Side-chain replacements in a minibinder against HPr

The target is the phosphocarrier protein HPr.

Target sequence: MVERRVTVGWAEGLHARPAAVFVRAATSTGVPVTLAKADGNRVNAASMLAVLSLGVRGGDEVVLTCDTADAEVVLDRLARMVAEGLDELPETV

Starting binder sequence: SNNEVFMTAADFKEFVRRADERGLDQFRELAEPYEEEEDDDEMINVYDAFEEEGLADEFYDFIDEAF

A model of the two together, with the target as the first chain:
């Protein structure tokens, strides 16, 4: 199991548009990823309603979790996306 | 990259229920074929349906208002 703690870079937090972008990215990795607020329960990062229901705001710390063989690569890309507020999954390296 | 938005069928049914509460009948109509999906885990690309109807901007605004 790999974890990455990251501060949310979208100023509006994980609202509709950033959440849609994030969920699509998490789904595109092809592996199960969980998302949690620092003090909250983990949710499936591929569930739009679950992600929206977390109430994540810009500047909140979140935890991404993955336990597959590719977990470090997957989470590095997603964490960077979240930290920088990107519109798509960044390239590795 | 395109503006695809994927939801499980279960999540989309809840999205539609919230649209109905706000009187957004066209959004509810777009969702009706997906409300019959028996596999709640089936992934649905809901953005394309809204974009084809010229409702893409309203989709994001509605989501923001619902949550």
């Amino acid at each position: 199991m790999v974890e990455r703690r990251v501060t949310v870079g979208w100023a509006e937090g994980l609202h509709a548009r950033p959440a849609a972008v994030f969920v699509r990215a998490a789904t595109s990795t092809g592996v199960p990823v969980t998302l949690a607020k620092a003090d909250g329960n983990r949710v499936n990062a591929a569930s739009m309603l679950a992600v929206l229901s977390l109430g994540v705001r810009g500047g909140d710390e979140v935890v991404l979790t993955c336990d597959t063989a590719d977990a470090e690569v997957v989470l590095d890309r997603l964490a960077r996306m979240v930290a920088e507020g990107l519109d798509e999954l960044p390239e590795t390296v | 990259s395109n503006n695809e938005v994927f939801m499980t069928a279960a999540d989309f049914k809840e999205f539609v229920r919230r649209a109905d509460e706000r009187g957004l009948d066209q959004f509810r109509e777009l969702a009706e074929p997906y409300e019959e999906e028996e596999d709640d885990d089936e992934m649905i690309n809901v953005y394309d349906a809204f974009e084809e109807e010229g409702l893409a901007d309203e989709f994001y605004d509605f989501i923001d208002e619902a949550f």

All structures here are modeled, and the effects on binding are estimates that no experiment has tested.

1. In the starting design, our first parent, binder D11 hydrogen-bonds to target S47 and the backbone of L49, and rests against L49. Is the D11L candidate predicted to bind better or worse? Worse; predicted binding drops, and the parent stays. The candidate cannot be placed reliably on the target. Leucine is close to aspartate in size, but its side chain cannot accept hydrogen bonds, which probably accounts for the loss.

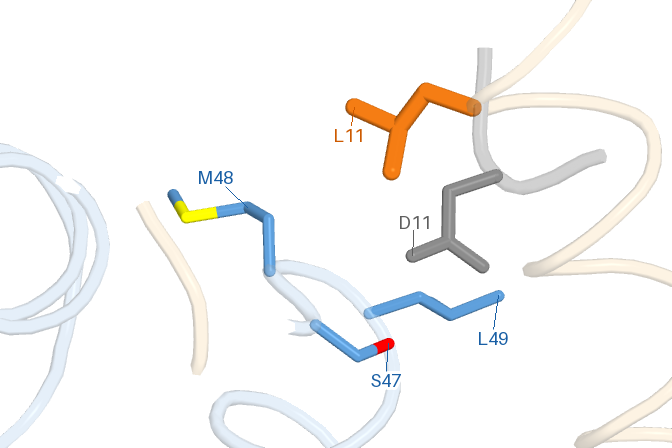
D11L is shown with the old side chain in gray, the new one in orange, and target S47, M48 and L49 in blue. These views use one predicted model apiece and draw its polar contacts as dashes; the text follows the consensus of the predictions, so the two can differ.

2. Binder E14 lies against target L49, and binder F67 against L49 and L52. If E14M+F67L is introduced, is binding predicted to drop? Yes, it is predicted to drop, and neither replacement is kept. No dependable bound arrangement emerges. The smaller leucine may cover the target's leucines less well, but its effect cannot be separated from that of E14M.

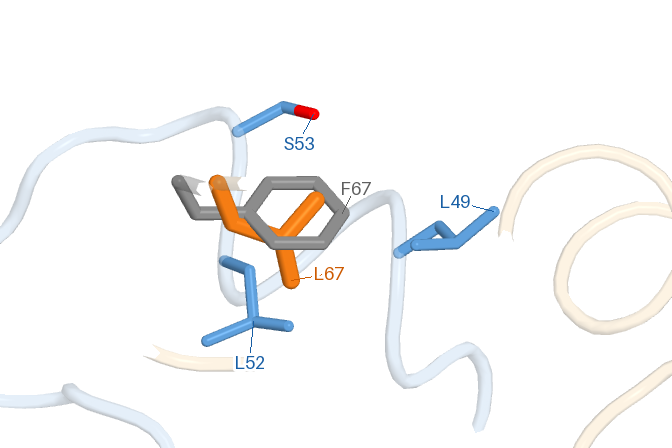
F67L is shown near target L49, L52 and S53, with the candidate laid onto the parent's pose.

3. Binder D64, in helix 4, touches target H15 and hydrogen-bonds to the backbone of A16. Would leaving D64E off a test panel mean missing a better binder? No, it can go; computed binding declines. The model finds no convincing placement for it. Since the charge is unchanged, the likely problem is length: an extra methylene could carry the carboxylate past its backbone partner.

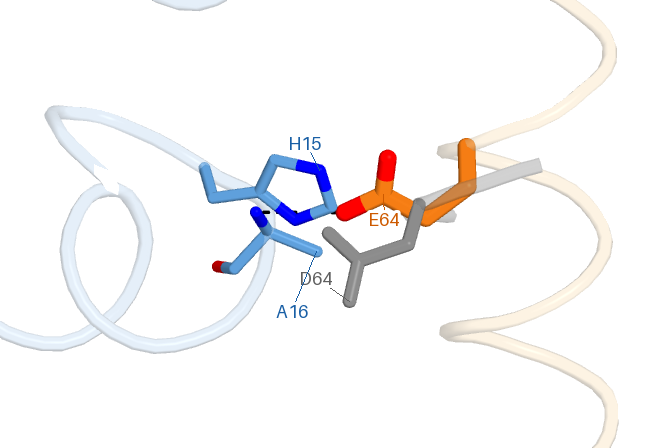
D64E is shown beside target H15 and A16.

4. Binder F67 ends the chain and leans on target L49 and L52. Is predicted binding gained or reduced with F67Y? Reduced, so phenylalanine stays. The candidate's position on the target is uncertain. Tyrosine keeps the ring but adds a hydroxyl, which may be costly to bury beside leucines that offer it no hydrogen bond.

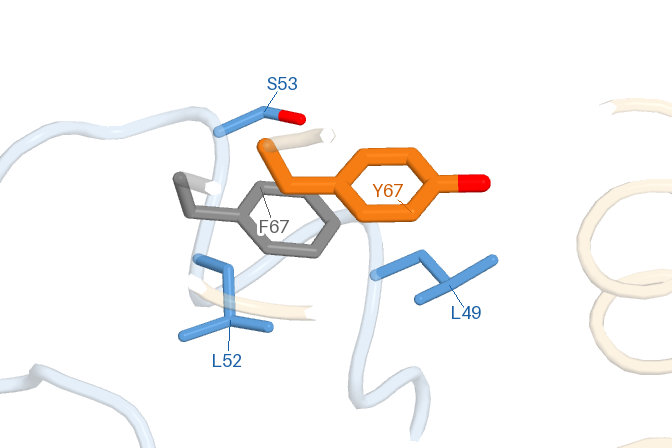
F67Y is shown with target L49, L52 and S53.

5. Neither binder F12, in helix 1, nor binder A56, in helix 4, is in steady contact with the target. Which better describes F12I+A56V, a stronger binder than the parent or a weaker one? A stronger one, by prediction, and it becomes the parent. The new residues also make no lasting target contact, but others shift. Binder E4 and F6 now meet target R24, binder M7 moves from target M48 to L49, and binder F67 loses target L52. Repacking within the binder may adjust the face it presents, though this candidate alone cannot credit either replacement.

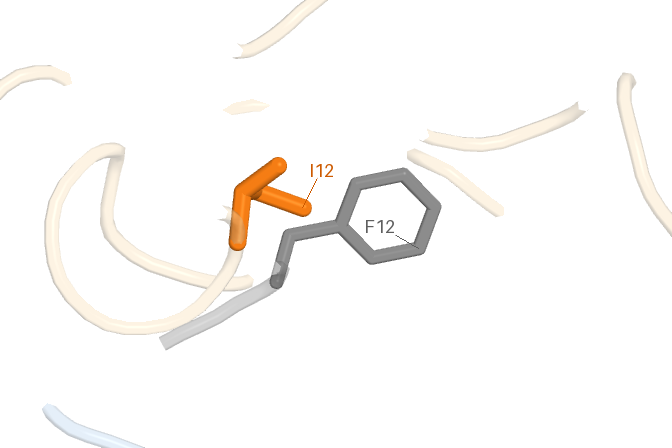
F12I is shown, with no target residue close enough to be drawn.

6. In this parent, binder D64 hydrogen-bonds to target H15 and the backbone of A16, and sits against A16. Should the D64Y candidate bind better or worse? Much worse; modeled binding falls steeply, and D64 is retained. No trustworthy complex results. A bulky, neutral ring probably cannot reproduce the close polar contacts of a small carboxylate.

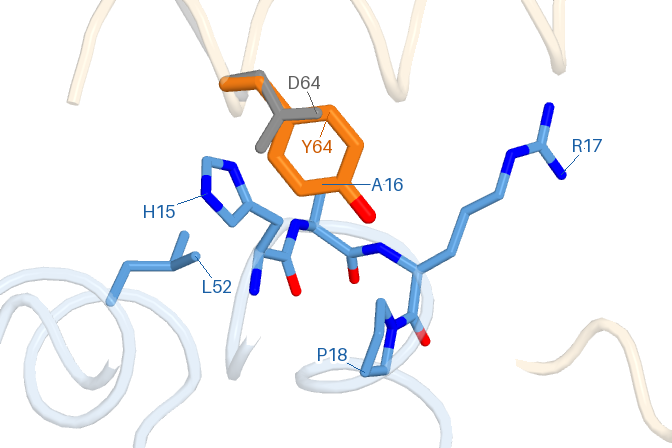
D64Y is laid onto the parent's pose, with target H15, A16, R17, P18 and L52 drawn.

7. Binder V56 has no persistent contact with the target. Suppose V56A restores the alanine while I12 stays: is binding predicted to drop? Yes, a drop is predicted, and V56 is kept. A56 makes no steady contact either. Binder M7 returns from target L49 to M48 and binder F67 regains target L52, while binder D11 loses its hydrogen bond to the target L49 backbone and binder Y60 leaves target A20. Valine therefore contributes when I12 is present, perhaps by filling space within the binder and steadying the interface residues.

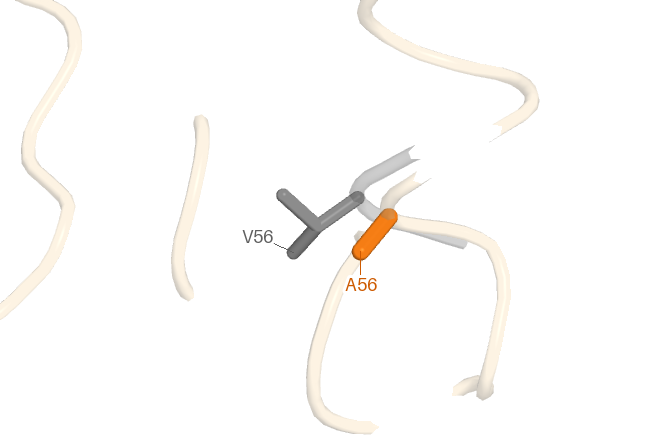
V56A is shown, with no target residue near enough to appear.

8. Binder D11 nestles against target S47 and L49, hydrogen-bonding to S47 and the backbone of M48 and L49. Binder M43, in strand 2, touches target T27 and A46. Would skipping D11H+M43N mean missing a better binder? No; predicted binding declines sharply, and the pair is discarded. The candidate has no well-defined docking position. Histidine may disrupt the hydrogen bonds and asparagine may give up nonpolar contact, but their shares of the loss are unknown.

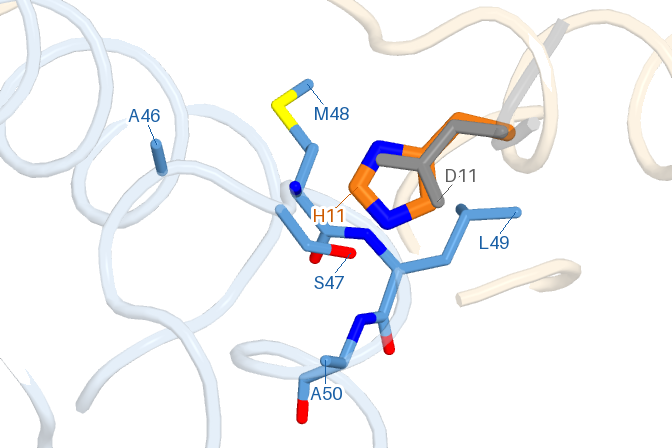
D11H is laid onto the parent's pose beside target A46, S47, M48, L49 and A50.

9. Binder D64 hydrogen-bonds to target H15 and the A16 backbone. Is computed binding gained or reduced with D64S? Greatly reduced, and the parent stands. The model cannot settle where the candidate sits. Serine can form hydrogen bonds, but it is shorter and uncharged. Taken with glutamate and tyrosine, it suggests that this site needs both the charge and the reach of aspartate.

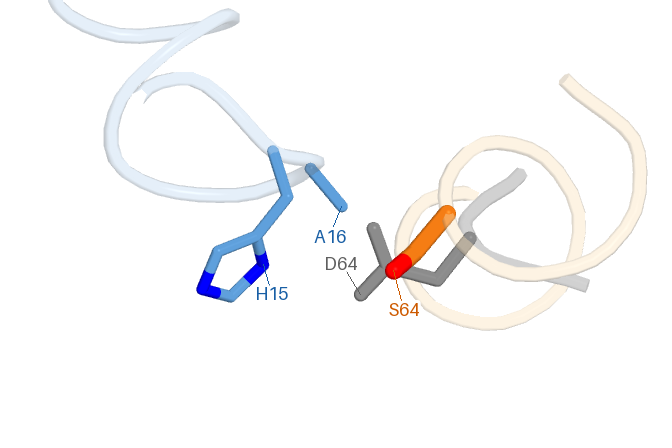
D64S is shown next to target H15 and A16.

10. Binder N2, in the opening loop, only grazes target V21 and R24. Is N2D better described as a stronger binder than the parent or a weaker one? Neither; it is predicted to bind about equally and is not carried forward. D2 just brushes target R24, and binder E4 loses its contact with that arginine. A negative charge near arginine might seem attractive, but this position is probably too loosely engaged to matter much.

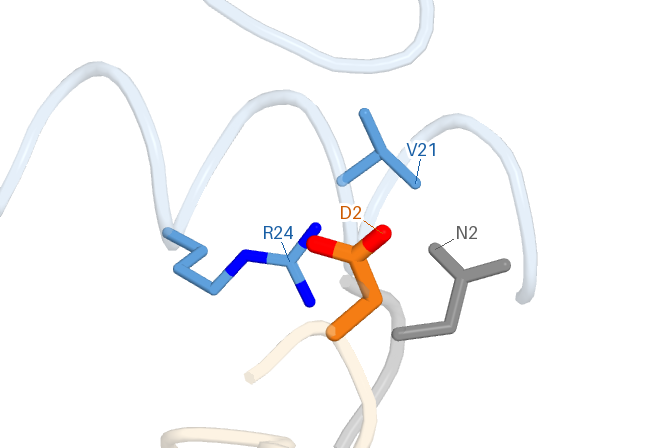
N2D is shown with target V21 and R24.

11. Binder F6, in strand 1, lies against target R24. Is the F6L candidate expected to bind better or worse than the parent? Better; predicted binding improves, and this is the new parent. L6 keeps target R24 and also reaches T27. Elsewhere, binder D64 settles against target H15, and binder F67 recovers target L52. The branched leucine may fit this stretch of target helix more snugly than a flat ring does.

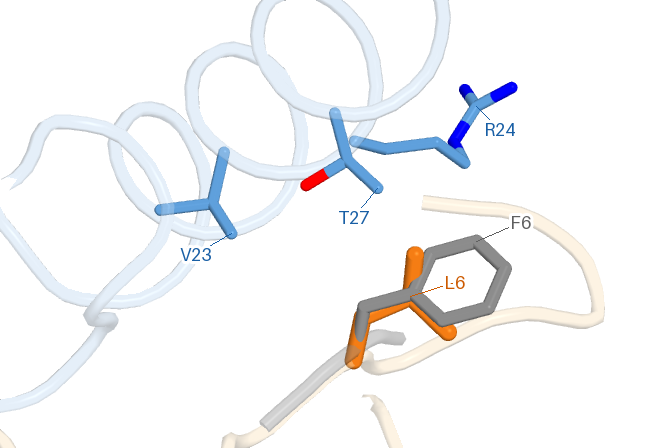
F6L is shown against target V23, R24 and T27.

12. Binder E4, in the opening loop, rests on target R24. Assuming E4Y is introduced, is binding predicted to drop? Yes, the predicted drop is large, and E4 stays. Y4 still touches target R24 and makes a backbone hydrogen bond with it, while binder V5 gains contact with target A20. These contacts do not explain the result. Losing a negative charge near the arginine is one possible cause.

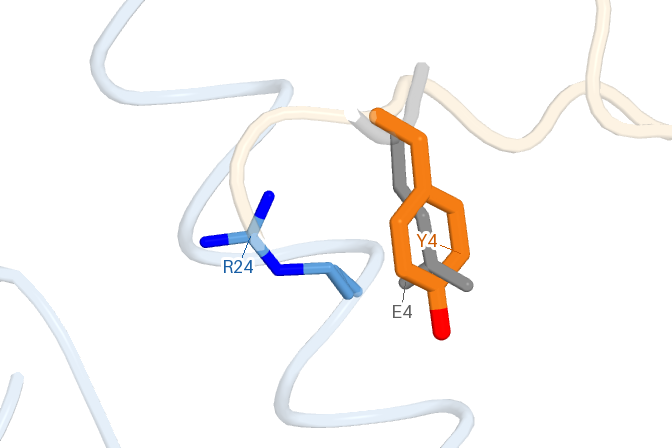
E4Y is shown beside target R24.

13. Binder D11 hydrogen-bonds to target S47 and the backbone of M48 and L49. Would dropping D11F from the panel cost us a better binder? No; binding is predicted to be far weaker, so it is dropped. No credible bound structure is found. Although target M48 and L49 have greasy side chains, their backbone offers polar groups here, which a phenyl ring would probably crowd and leave unsatisfied.

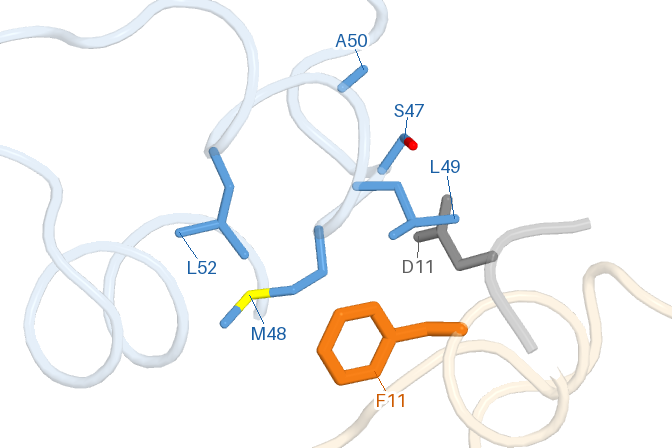
D11F is shown with target S47, M48, L49, A50 and L52.

14. Binder T8, in strand 1, makes only glancing contact with target A46 and S47. Is modeled binding gained or reduced with T8M? Reduced by a wide margin, so T8 remains. The candidate cannot be docked with confidence, and threonine's faint contacts do little to explain why. There may be no room for a long side chain, or threonine may help shape the binder just ahead of D11.

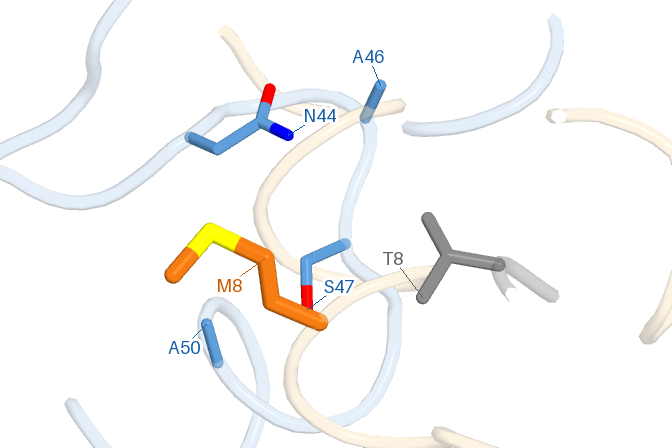
T8M is laid onto the parent's pose near target N44, A46, S47 and A50.

15. Binder E14 touches target L49, and binder Y60, in helix 4, lies over target A16 and R17. Is E14F+Y60E a stronger binder than the parent or a weaker one? A far weaker one, as predicted, and neither replacement is adopted. The binder takes a different pose, in which F14 has no steady target contact and E60 meets target L49. Loss of the tyrosine ring may undermine the original arrangement, but either replacement could be responsible.

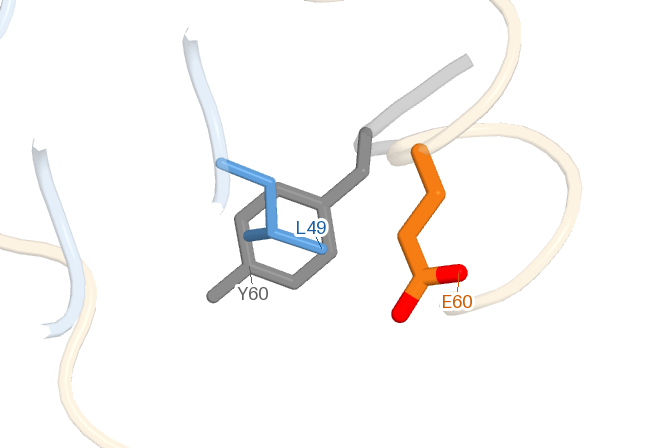
Y60E is shown with target L49, the parent being laid onto the candidate's pose.

16. Binder D11 sits in helix 1, bonded to target S47 and the M48 and L49 backbone. Should D11P bind better or worse than the parent? Far worse; computed binding drops heavily, and aspartate stays. The bound position is unresolved. Proline could distort the helix, but the simpler inference is shared with leucine, histidine and phenylalanine: none supplies the carboxylate that suits this spot.

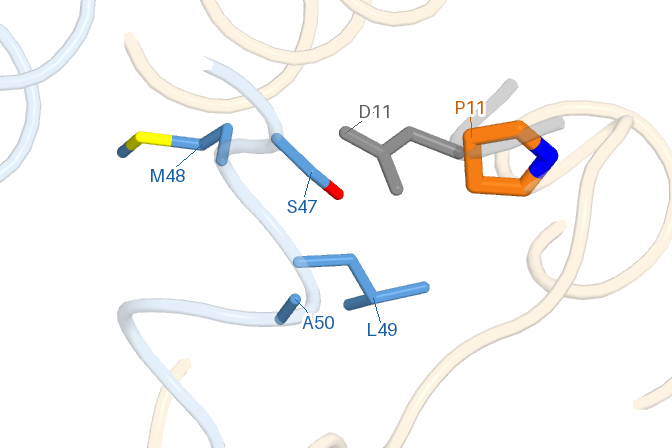
D11P is shown beside target S47, M48, L49 and A50.

17. Binder I63, in helix 4, contacts target A16 and L52. Would passing over I63L mean missing a better binder? Yes; it is predicted to bind better and becomes the parent. L63 touches the same target residues, and binder V5 gains contact with target A20. Unchanged local partners leave the cause unclear. Leucine generally suits helices better than isoleucine does, and its shape may sit more easily on this nonpolar patch.

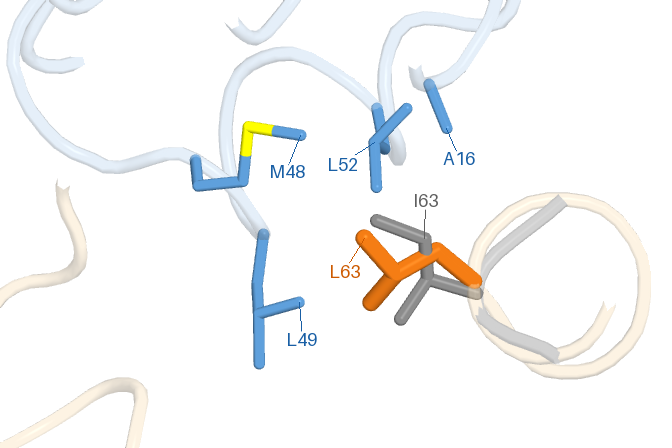
I63L is shown with target A16, M48, L49 and L52.

18. Binder L6 spans target R24 and T27. Is predicted binding gained or reduced with L6V? Sharply reduced, and L6 is kept. V6 touches target R24 but no longer T27, and binder M43 loses target A46. Valine is probably too short. Since the larger phenylalanine also lacks the T27 contact, shape appears to matter as well as size.

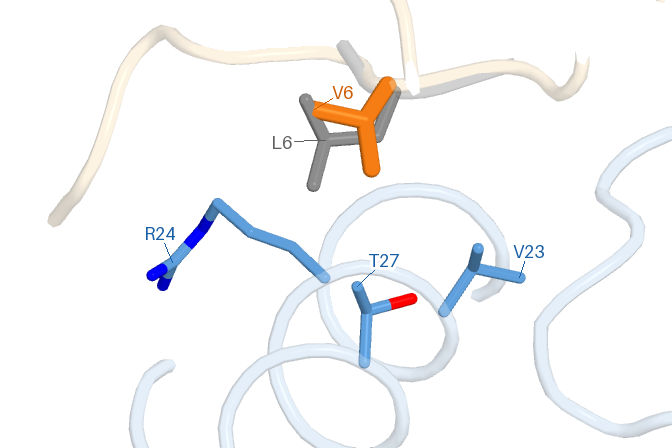
L6V is shown against target V23, R24 and T27.

The best design overall carries F6L+F12I+A56V+I63L. It is predicted to bind far better than the starting design, and its interface is modeled with confidence.

Final binder sequence: SNNEVLMTAADIKEFVRRADERGLDQFRELAEPYEEEEDDDEMINVYDAFEEEGLVDEFYDFLDEAF

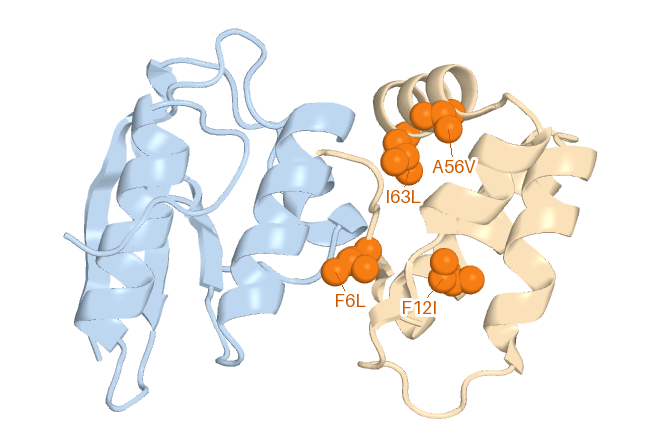
The whole final complex is shown with the target in pale blue, the binder in pale orange, and the side chains that differ from the start as orange spheres.

Against HPr, the predictions favor aspartates that meet the target's backbone: binder D11 at target S47, M48 and L49, and binder D64 at target H15 and A16. Around these they favor well-fitted nonpolar side chains, with binder L6 on target R24 and T27, L63 on target A16 and L52, and F67 on target L49 and L52. Binder V56, in the company of I12, appears to help indirectly.

The final model also places binder M7 on target M48 and L49, E14 on target L49, M43 on target T27 and A46, and Y60 on target A16 and R17, with a salt bridge from binder D57 to target R17. No candidate isolates what these positions need.

The predictions favor keeping glutamate at binder position 4 and threonine at 8. They argue against hydrophobic residues or proline at 11, a longer, shorter or aromatic side chain at 64, valine at 6, and an added hydroxyl at 67.